Designing a minibinder against enoyl-CoA hydratase from Actinosynnema

Target sequence: MVLTLHVLDGVAVVRADRPLECELGPLLEVLPVVASRGAGVLHGCFLPASGPREVALAPRRQVAAQRALLVRVCASLTASGIPLIAAVDGHAGGSGWELASACGSRVLAEEAVVVGLTGGRVLHGRALDARAALRTGLVDRVAPAWRVVLDAIELAAERRRLPTPSRACRTTA

Starting binder sequence: MSIKERVEKGEIGIFEVGPELNKERKKRIFQVFAGSKALVVTFDKNANVIKTKAVNLKGKPVEMDEKFIKQVIEFLKKRLK

Here is the predicted structure of the unmutated complex.
């Protein structure tokens, strides 16, 4: 099983052992289950799965297919219809950060940096530390790494939406 | 019921904390969720336990059964090899 799913305080917590970008197919498949629980947390490594050299050497059709899948997953995360929190308890960047950004909210470890915001490459002059990420609105909360998943669960639980009120119920016409 | 069986049933969740942060320091930190409590275990590079912390979901210290703590630590050690 490439992804694990656990329900903690009514929140569906999805975790991967590999970079989340390695698990895009399984992630796309699990999102309806997460949505059915009414609140979710996405936890794992938010760094790119592949370095620039690996991408440069890969067949172009394969690179394009992987990019298309990433776009699909990000669209699905954005459109989930539930509180969905990225629990970023390590360094993040590049295409991995796109996954975190597609979630409705983000909790970042105070020990972490966000790197390569425009690419998958880590460069000193492009690293943004956790306090700067919080000040600029890139993340919603900063916490010590050991609390990041706990804080994400708390936020998700507080924001949890019942599935009964639909868009139709909010429409007067 | 064993720790392994409880993990497979989803009663216990095992989450590694910031593996990308810990590789450079050669430490591994795990959070083990059981019910409304979590056990935080820190291992050194040789899989020796250097710290344990039992907390609730708010991150506040709580009591946790010592036998359970030992069982979880032994289970995690097998995974570190």
């Amino acid at each position: 099983m490439v992804l694990t799913l656990h329900v903690l305080d009514g929140v569906a917590v999805v975790r991967a052992d590999r970079p989340l970008e390695c698990e895009l197919g399984p992630l796309l498949e699990v999102l309806p289950v997460v949505a059915s629980r009414g609140a979710g947390v996405l936890h794992g490594c938010f760094l790119p799965a592949s370095g620039p050299r690996e991408v440069a050497l890969a067949p172009r059709r394969q690179v394009a297919a992987q990019r298309a899948l990433l776009v699909r997953v990000c669209a699905s995360l954005t459109a989930s219809g539930i509180p969905l929190i990225a629990a970023v308890d390590g360094h993040a960047g590049g295409s991995g950060w796109e996954l975190a950004s597609a979630c409705g909210s983000r909790v970042l470890a105070e020990e972490a940096v966000v790197v390569g915001l425009t690419g998958g490459r880590v460069l000193h002059g492009r690293a943004l530390d956790a306090r700067a990420a919080l000040r600029t609105g890139l993340v919603d909360r900063v916490a010590p790494a050991w609390r990041v998943v706990l804080d994400a669960i708390e936020l998700a639980a507080e924001r949890r939406r019942l599935p009964t009120p639909s868009r139709a119920c909010r429409t007067t016409a | 019921m064993s720790i392994k069986e409880r993990v497979e049933k989803g009663e216990i969740g095992i989450f590694e904390v910031g593996p990308e942060l810990n590789k450079e320091r050669k430490k591994r930190i795990f959070q083990v969720f059981a019910g409304s409590k979590a056990l935080v275990v820190t291992f050194d590079k040789n899989a020796n336990v250097i710290k344990t912390k039992a907390v609730n979901l708010k991150g506040k210290p709580v009591e946790m059964d010592e036998k359970f703590i030992k069982q979880v630590i032994e289970f995690l050690k097998k995974r570190l090899k």

All structures and binding outcomes here are computed predictions, not measurements.

Round 1. Problem: Is the binder's K26->G variant predicted to bind more poorly than the starting design? Solution: No, better, and it is carried forward. Neither residue at this loop position holds a contact with the target, and binder G18 loses a backbone-to-backbone hydrogen bond to target D89. The contacts do not explain the gain.

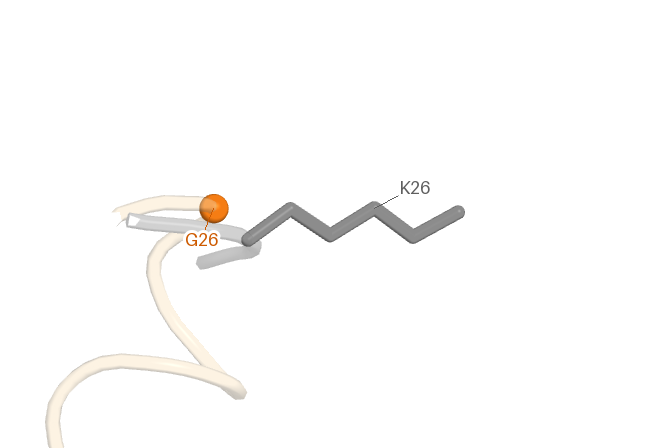
K26->G, with the old binder overlaid on the new pose: old side chains are gray, new ones orange and target residues blue, though none is near enough to draw here. Throughout, dashed lines are the polar contacts of just the one model drawn; the text counts only contacts that most of the models share.

Round 2. Problem: Is predicted binding worse or better with I14->F, F15->T, R25->K and L57->F? Solution: Far worse. In the binder's first strand, T15 hydrogen-bonds to target H43 but gives up the phenyl ring's contacts with H6, V13 and V149. Binder K25 loses target E111, while F57 adds target L150 and I153. Losing the ring may contribute, but no replacement is isolated.

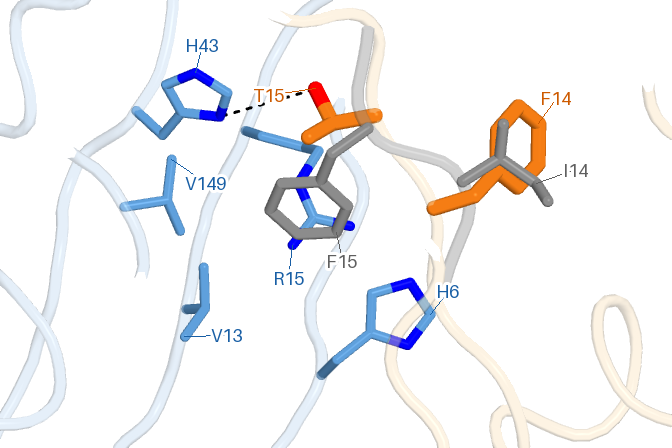
F15->T and I14->F, with target H6, V13, R15, H43 and V149.

Round 3. Problem: Does P19->G leave predicted binding unchanged? Solution: No, it goes down. Neither residue holds a target contact from this spot in the binder's second helix. Glycine may loosen a backbone that proline keeps rigid, and nearby V17 does lose target A145.

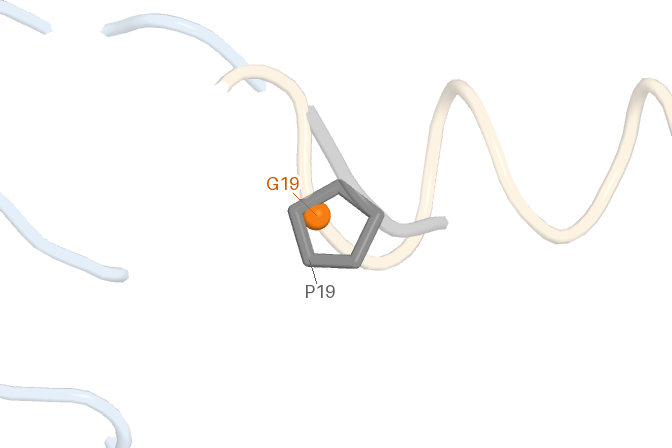
P19->G, with no target residue near enough to draw.

Round 4. Problem: Would I14->Y, F33->Y, V40->D and K53->V hurt binding? Solution: Yes, they are predicted to hurt badly, and the binder cannot be placed reliably. Its F33 previously rested against target L8, V149 and L150, with V40 grazing W146. A hydroxyl or charge may suit these nonpolar surroundings poorly, though the cause is uncertain.

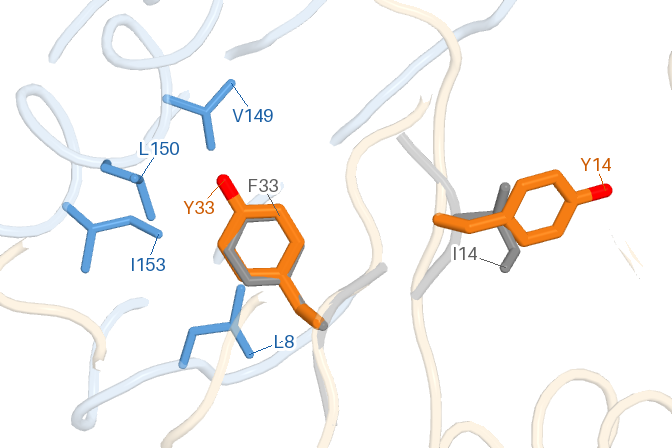
F33->Y and I14->Y, overlaid on the earlier pose, with target L8, V149, L150 and I153.

Round 5. Problem: Is the variant with I14->T, L21->K, E24->S and R25->D a poorer predicted binder than the best design so far? Solution: Yes, far poorer. In the binder's second helix, L21 lies against target G90, H91, E111 and A112, whereas K21 keeps only E111, forming a salt bridge. Binder D25 loses E111, whose charge it shares. The salt bridge apparently cannot offset the combined losses.

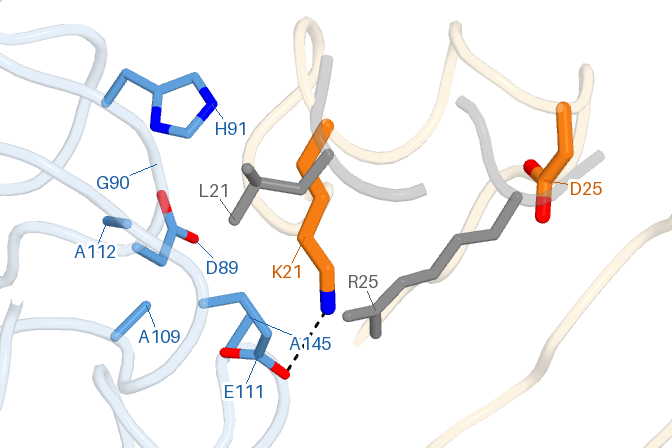
L21->K and R25->D, with target G90, H91, E111 and A112.

Round 6. Problem: Is modelled binding worse or better with I12->T, I14->W, E20->F and F33->M? Solution: Far worse, and the pose shifts. Binder F20 reaches target D89, A145 and W146, but M33 and F15 both lose target V149. The rearrangement makes blame hard to assign.

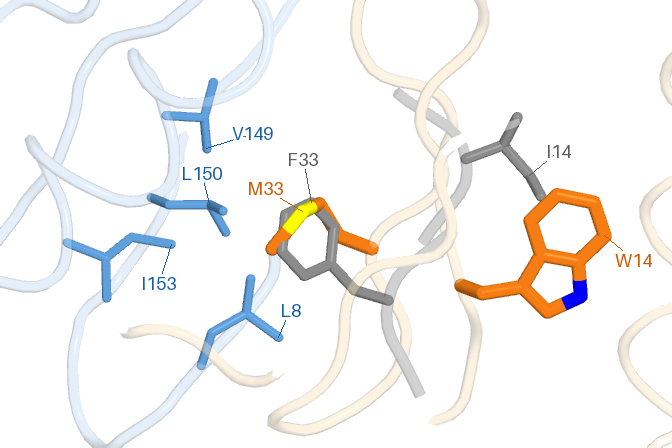
F33->M and I14->W, with target L8, V149, L150 and I153.

Round 7. Problem: Do F15->L, L21->I, Q31->N and T52->I leave predicted binding unchanged? Solution: No, it falls. Binder I21 preserves leucine's contacts, and N31 keeps the hydrogen bond to target W146's backbone. The smaller L15 retains only target R15, making it a plausible contributor.

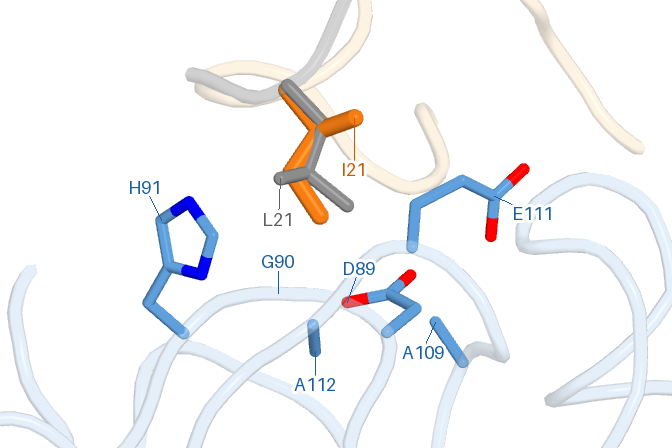
L21->I, with target G90, H91, E111 and A112.

Round 8. Problem: Would G13->H, F15->L, T42->L and K81->Q hurt binding? Solution: Yes, a large drop is predicted. In the binder's first strand, H13 gains a hydrogen bond to target H6, but L15 loses target H6 and V13. The other replaced positions hold no target contact before or after.

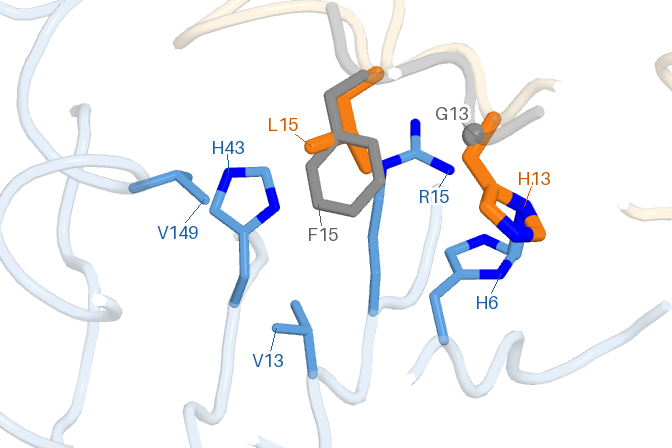
F15->L and G13->H, with target H6, V13, R15, H43 and V149.

Round 9. Problem: Is the variant with F15->L alone a poorer predicted binder than the best design so far? Solution: Yes, far poorer. Leucine keeps target R15, H43 and V149 but loses H6 and V13. With these neighbours, the broad ring seems necessary to span the patch, which may also explain round 8.

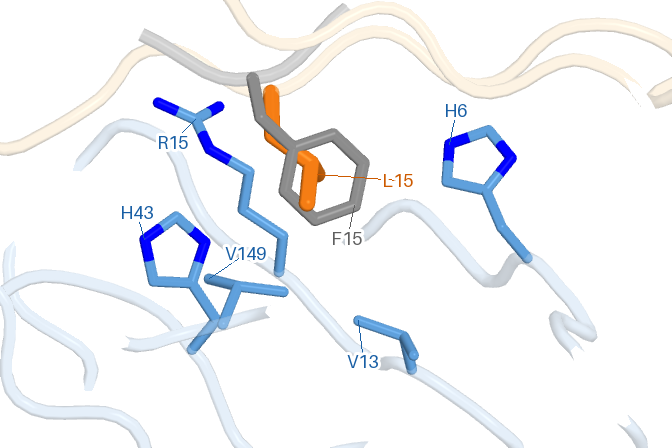
F15->L, with target H6, V13, R15, H43 and V149.

Round 10. Problem: Is predicted binding worse or better with G10->R, E20->S, K27->R and K70->N? Solution: Better, and all are carried forward. Binder E20 only brushed target C45, whereas the small, polar S20 nestles against H91 and hydrogen-bonds to its backbone. The binder's loop residue R10 reaches target T4, while R27 and N70 hold no contact. Either new contact may help.

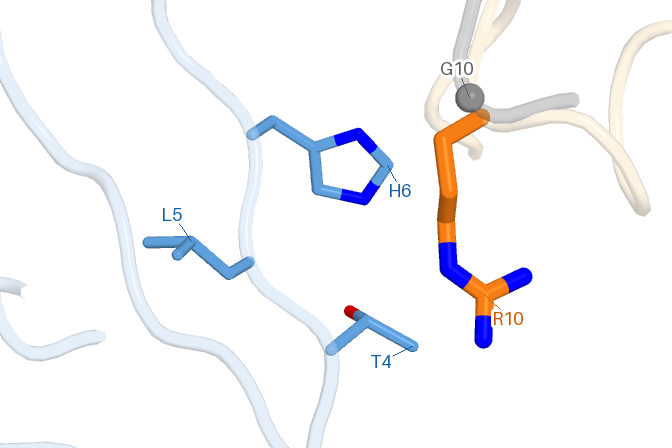
G10->R, with target T4, L5 and H6.

Round 11. Problem: Does E16->Y leave predicted binding unchanged? Solution: No, it drops sharply. Both residues in this binder strand only graze target R15, H43 and D89. Tyrosine may forfeit a charge attraction to R15; the binder's R10 also loses target T4, and its V17 loses target W146.

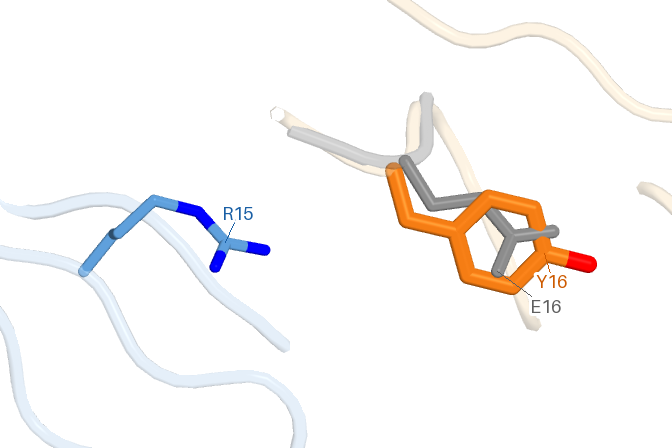
E16->Y, with target R15.

Round 12. Problem: Would G13->N, I14->M, V17->N and G18->K hurt binding? Solution: Yes, they are predicted to hurt greatly. Binder N13 and N17 add hydrogen bonds to target H6 and A145, but loop residue K18 brings positive charge near target R15. Binder Q31 also loses its bond to target W146. Repulsion and displacement may outweigh the gains.

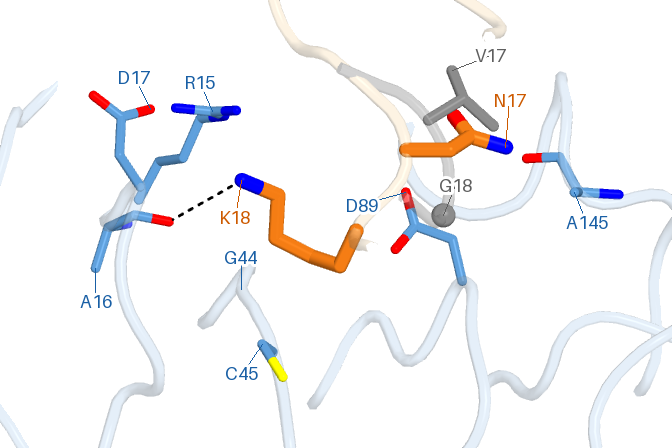
G18->K and V17->N, with target R15, G44, D89 and A145.

Round 13. Problem: Is the variant with F15->L, S20->P, L21->Y and Q31->N a poorer predicted binder than the best design so far? Solution: Yes, far poorer. Binder L15 keeps only target R15, and P20, lacking serine's hydroxyl, loses target H91. Binder Y21 trades target G90 for a hydrogen bond to E111's backbone, apparently too little compensation.

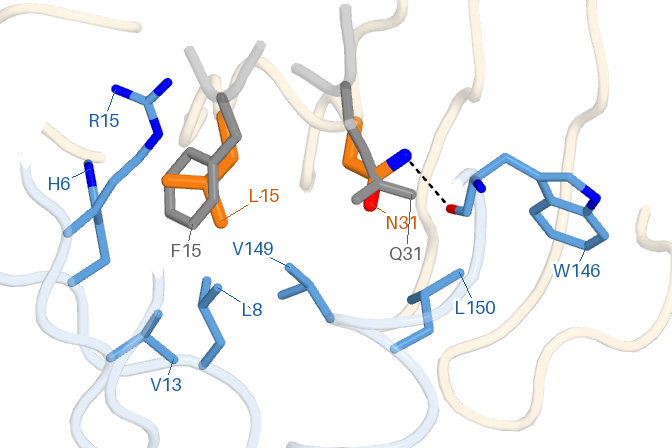
F15->L and Q31->N, with target H6, V13, R15, W146 and V149.

Round 14. Problem: Is predicted binding worse or better with G13->H, F15->L, I29->M and Q31->N? Solution: Better, and all are carried forward. Binder L15 touches only target H6 and R15, but H13 hydrogen-bonds to H6 and reaches L8. In the binder's second strand, M29 meets target W146, which I29 did not, and N31 keeps the bond to its backbone. Binder E16's backbone also bonds to target R15. M29 is the only previously untried replacement, but the gain may need the combination.

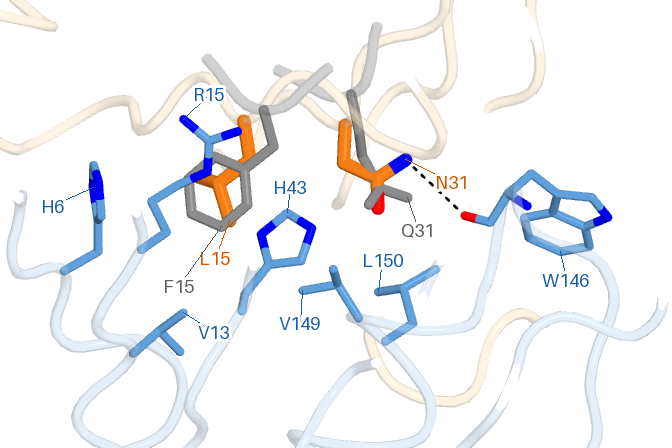
F15->L and Q31->N, with target H6, R15, H43, W146 and V149.

Round 15. Problem: Does N31->F leave predicted binding unchanged? Solution: No, it declines. The ring contacts target W146, V149 and L150 but cannot make the amide's hydrogen bond to W146's backbone. Binder K53 and V55 also lose W146. A polar anchor seems more useful here than bulk.

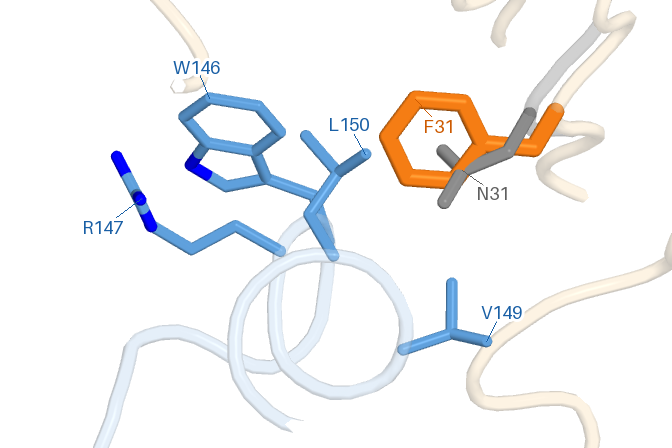
N31->F, with target W146, R147, V149 and L150.

Round 16. Problem: Would R25->K, L57->Y, K58->R and G59->E hurt binding? Solution: No, little effect is predicted, and they are not kept. Binder K25 and E59 form salt bridges with target E111 and R147, respectively, and Y57 adds target L8 and I153. However, E59 approaches the target's acidic D151 and E154, and position 58 loses its backbone bond to R147. These effects may cancel.

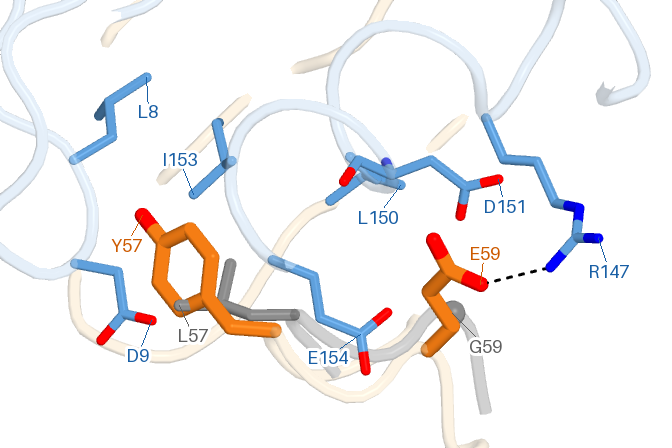
G59->E and L57->Y, with target L8, R147, D151, I153 and E154.

Round 17. Problem: Is the variant with L21->F, R25->Q, F33->M and L57->F a poorer predicted binder than the best design so far? Solution: Yes, poorer. Binder F21 and F57 touch more of the target, but Q25 loses its light contact with target E111, and M33 loses target V149 and I153. Extra contact elsewhere may not make up for that ring.

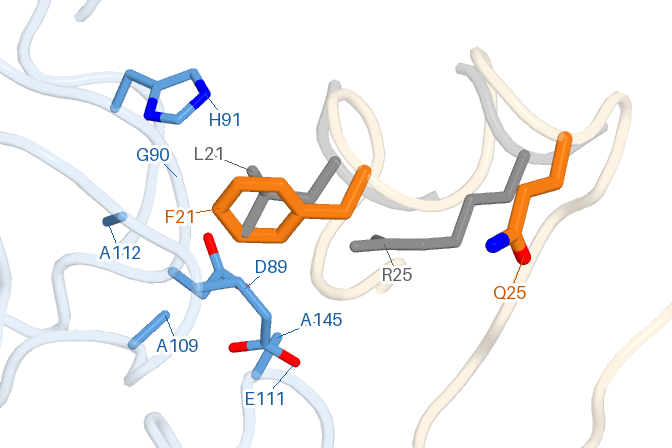
L21->F and R25->Q, with target D89, G90, H91, E111 and A145.

The best design overall combines rounds 1, 10 and 14. It has a confidently modelled interface and is predicted to bind far better than the start.

Final binder sequence: MSIKERVEKREIHILEVGPSLNKERGRRMFNVFAGSKALVVTFDKNANVIKTKAVNLKGKPVEMDEKFINQVIEFLKKRLK

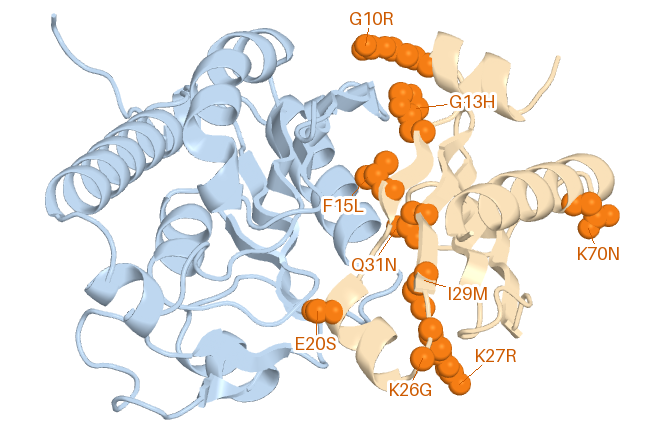
The final complex, with the target pale blue, the binder pale orange and side chains that differ from the start as orange spheres.

The predictions favor covering target W146 with binder M29, V40, K53 and V55, while an amide at position 31 bonds to its backbone. They favor phenylalanine at binder position 33 against target L8, V149, L150 and I153, and leucine at 21 against target G90, H91 and E111, though neither position is tested alone. Near target H6 and R15, binder position 15 prefers phenylalanine unless leucine comes with H13, M29 and N31. The backbones of binder E16, G18 and K58 add hydrogen bonds to target R15, D89 and R147, respectively.

The predictions argue against tyrosine at binder position 16, glycine at 19 and phenylalanine at 31, and more tentatively against positive charge near target R15 or negative charge near W146. Added contacts alone do not ensure better predicted binding.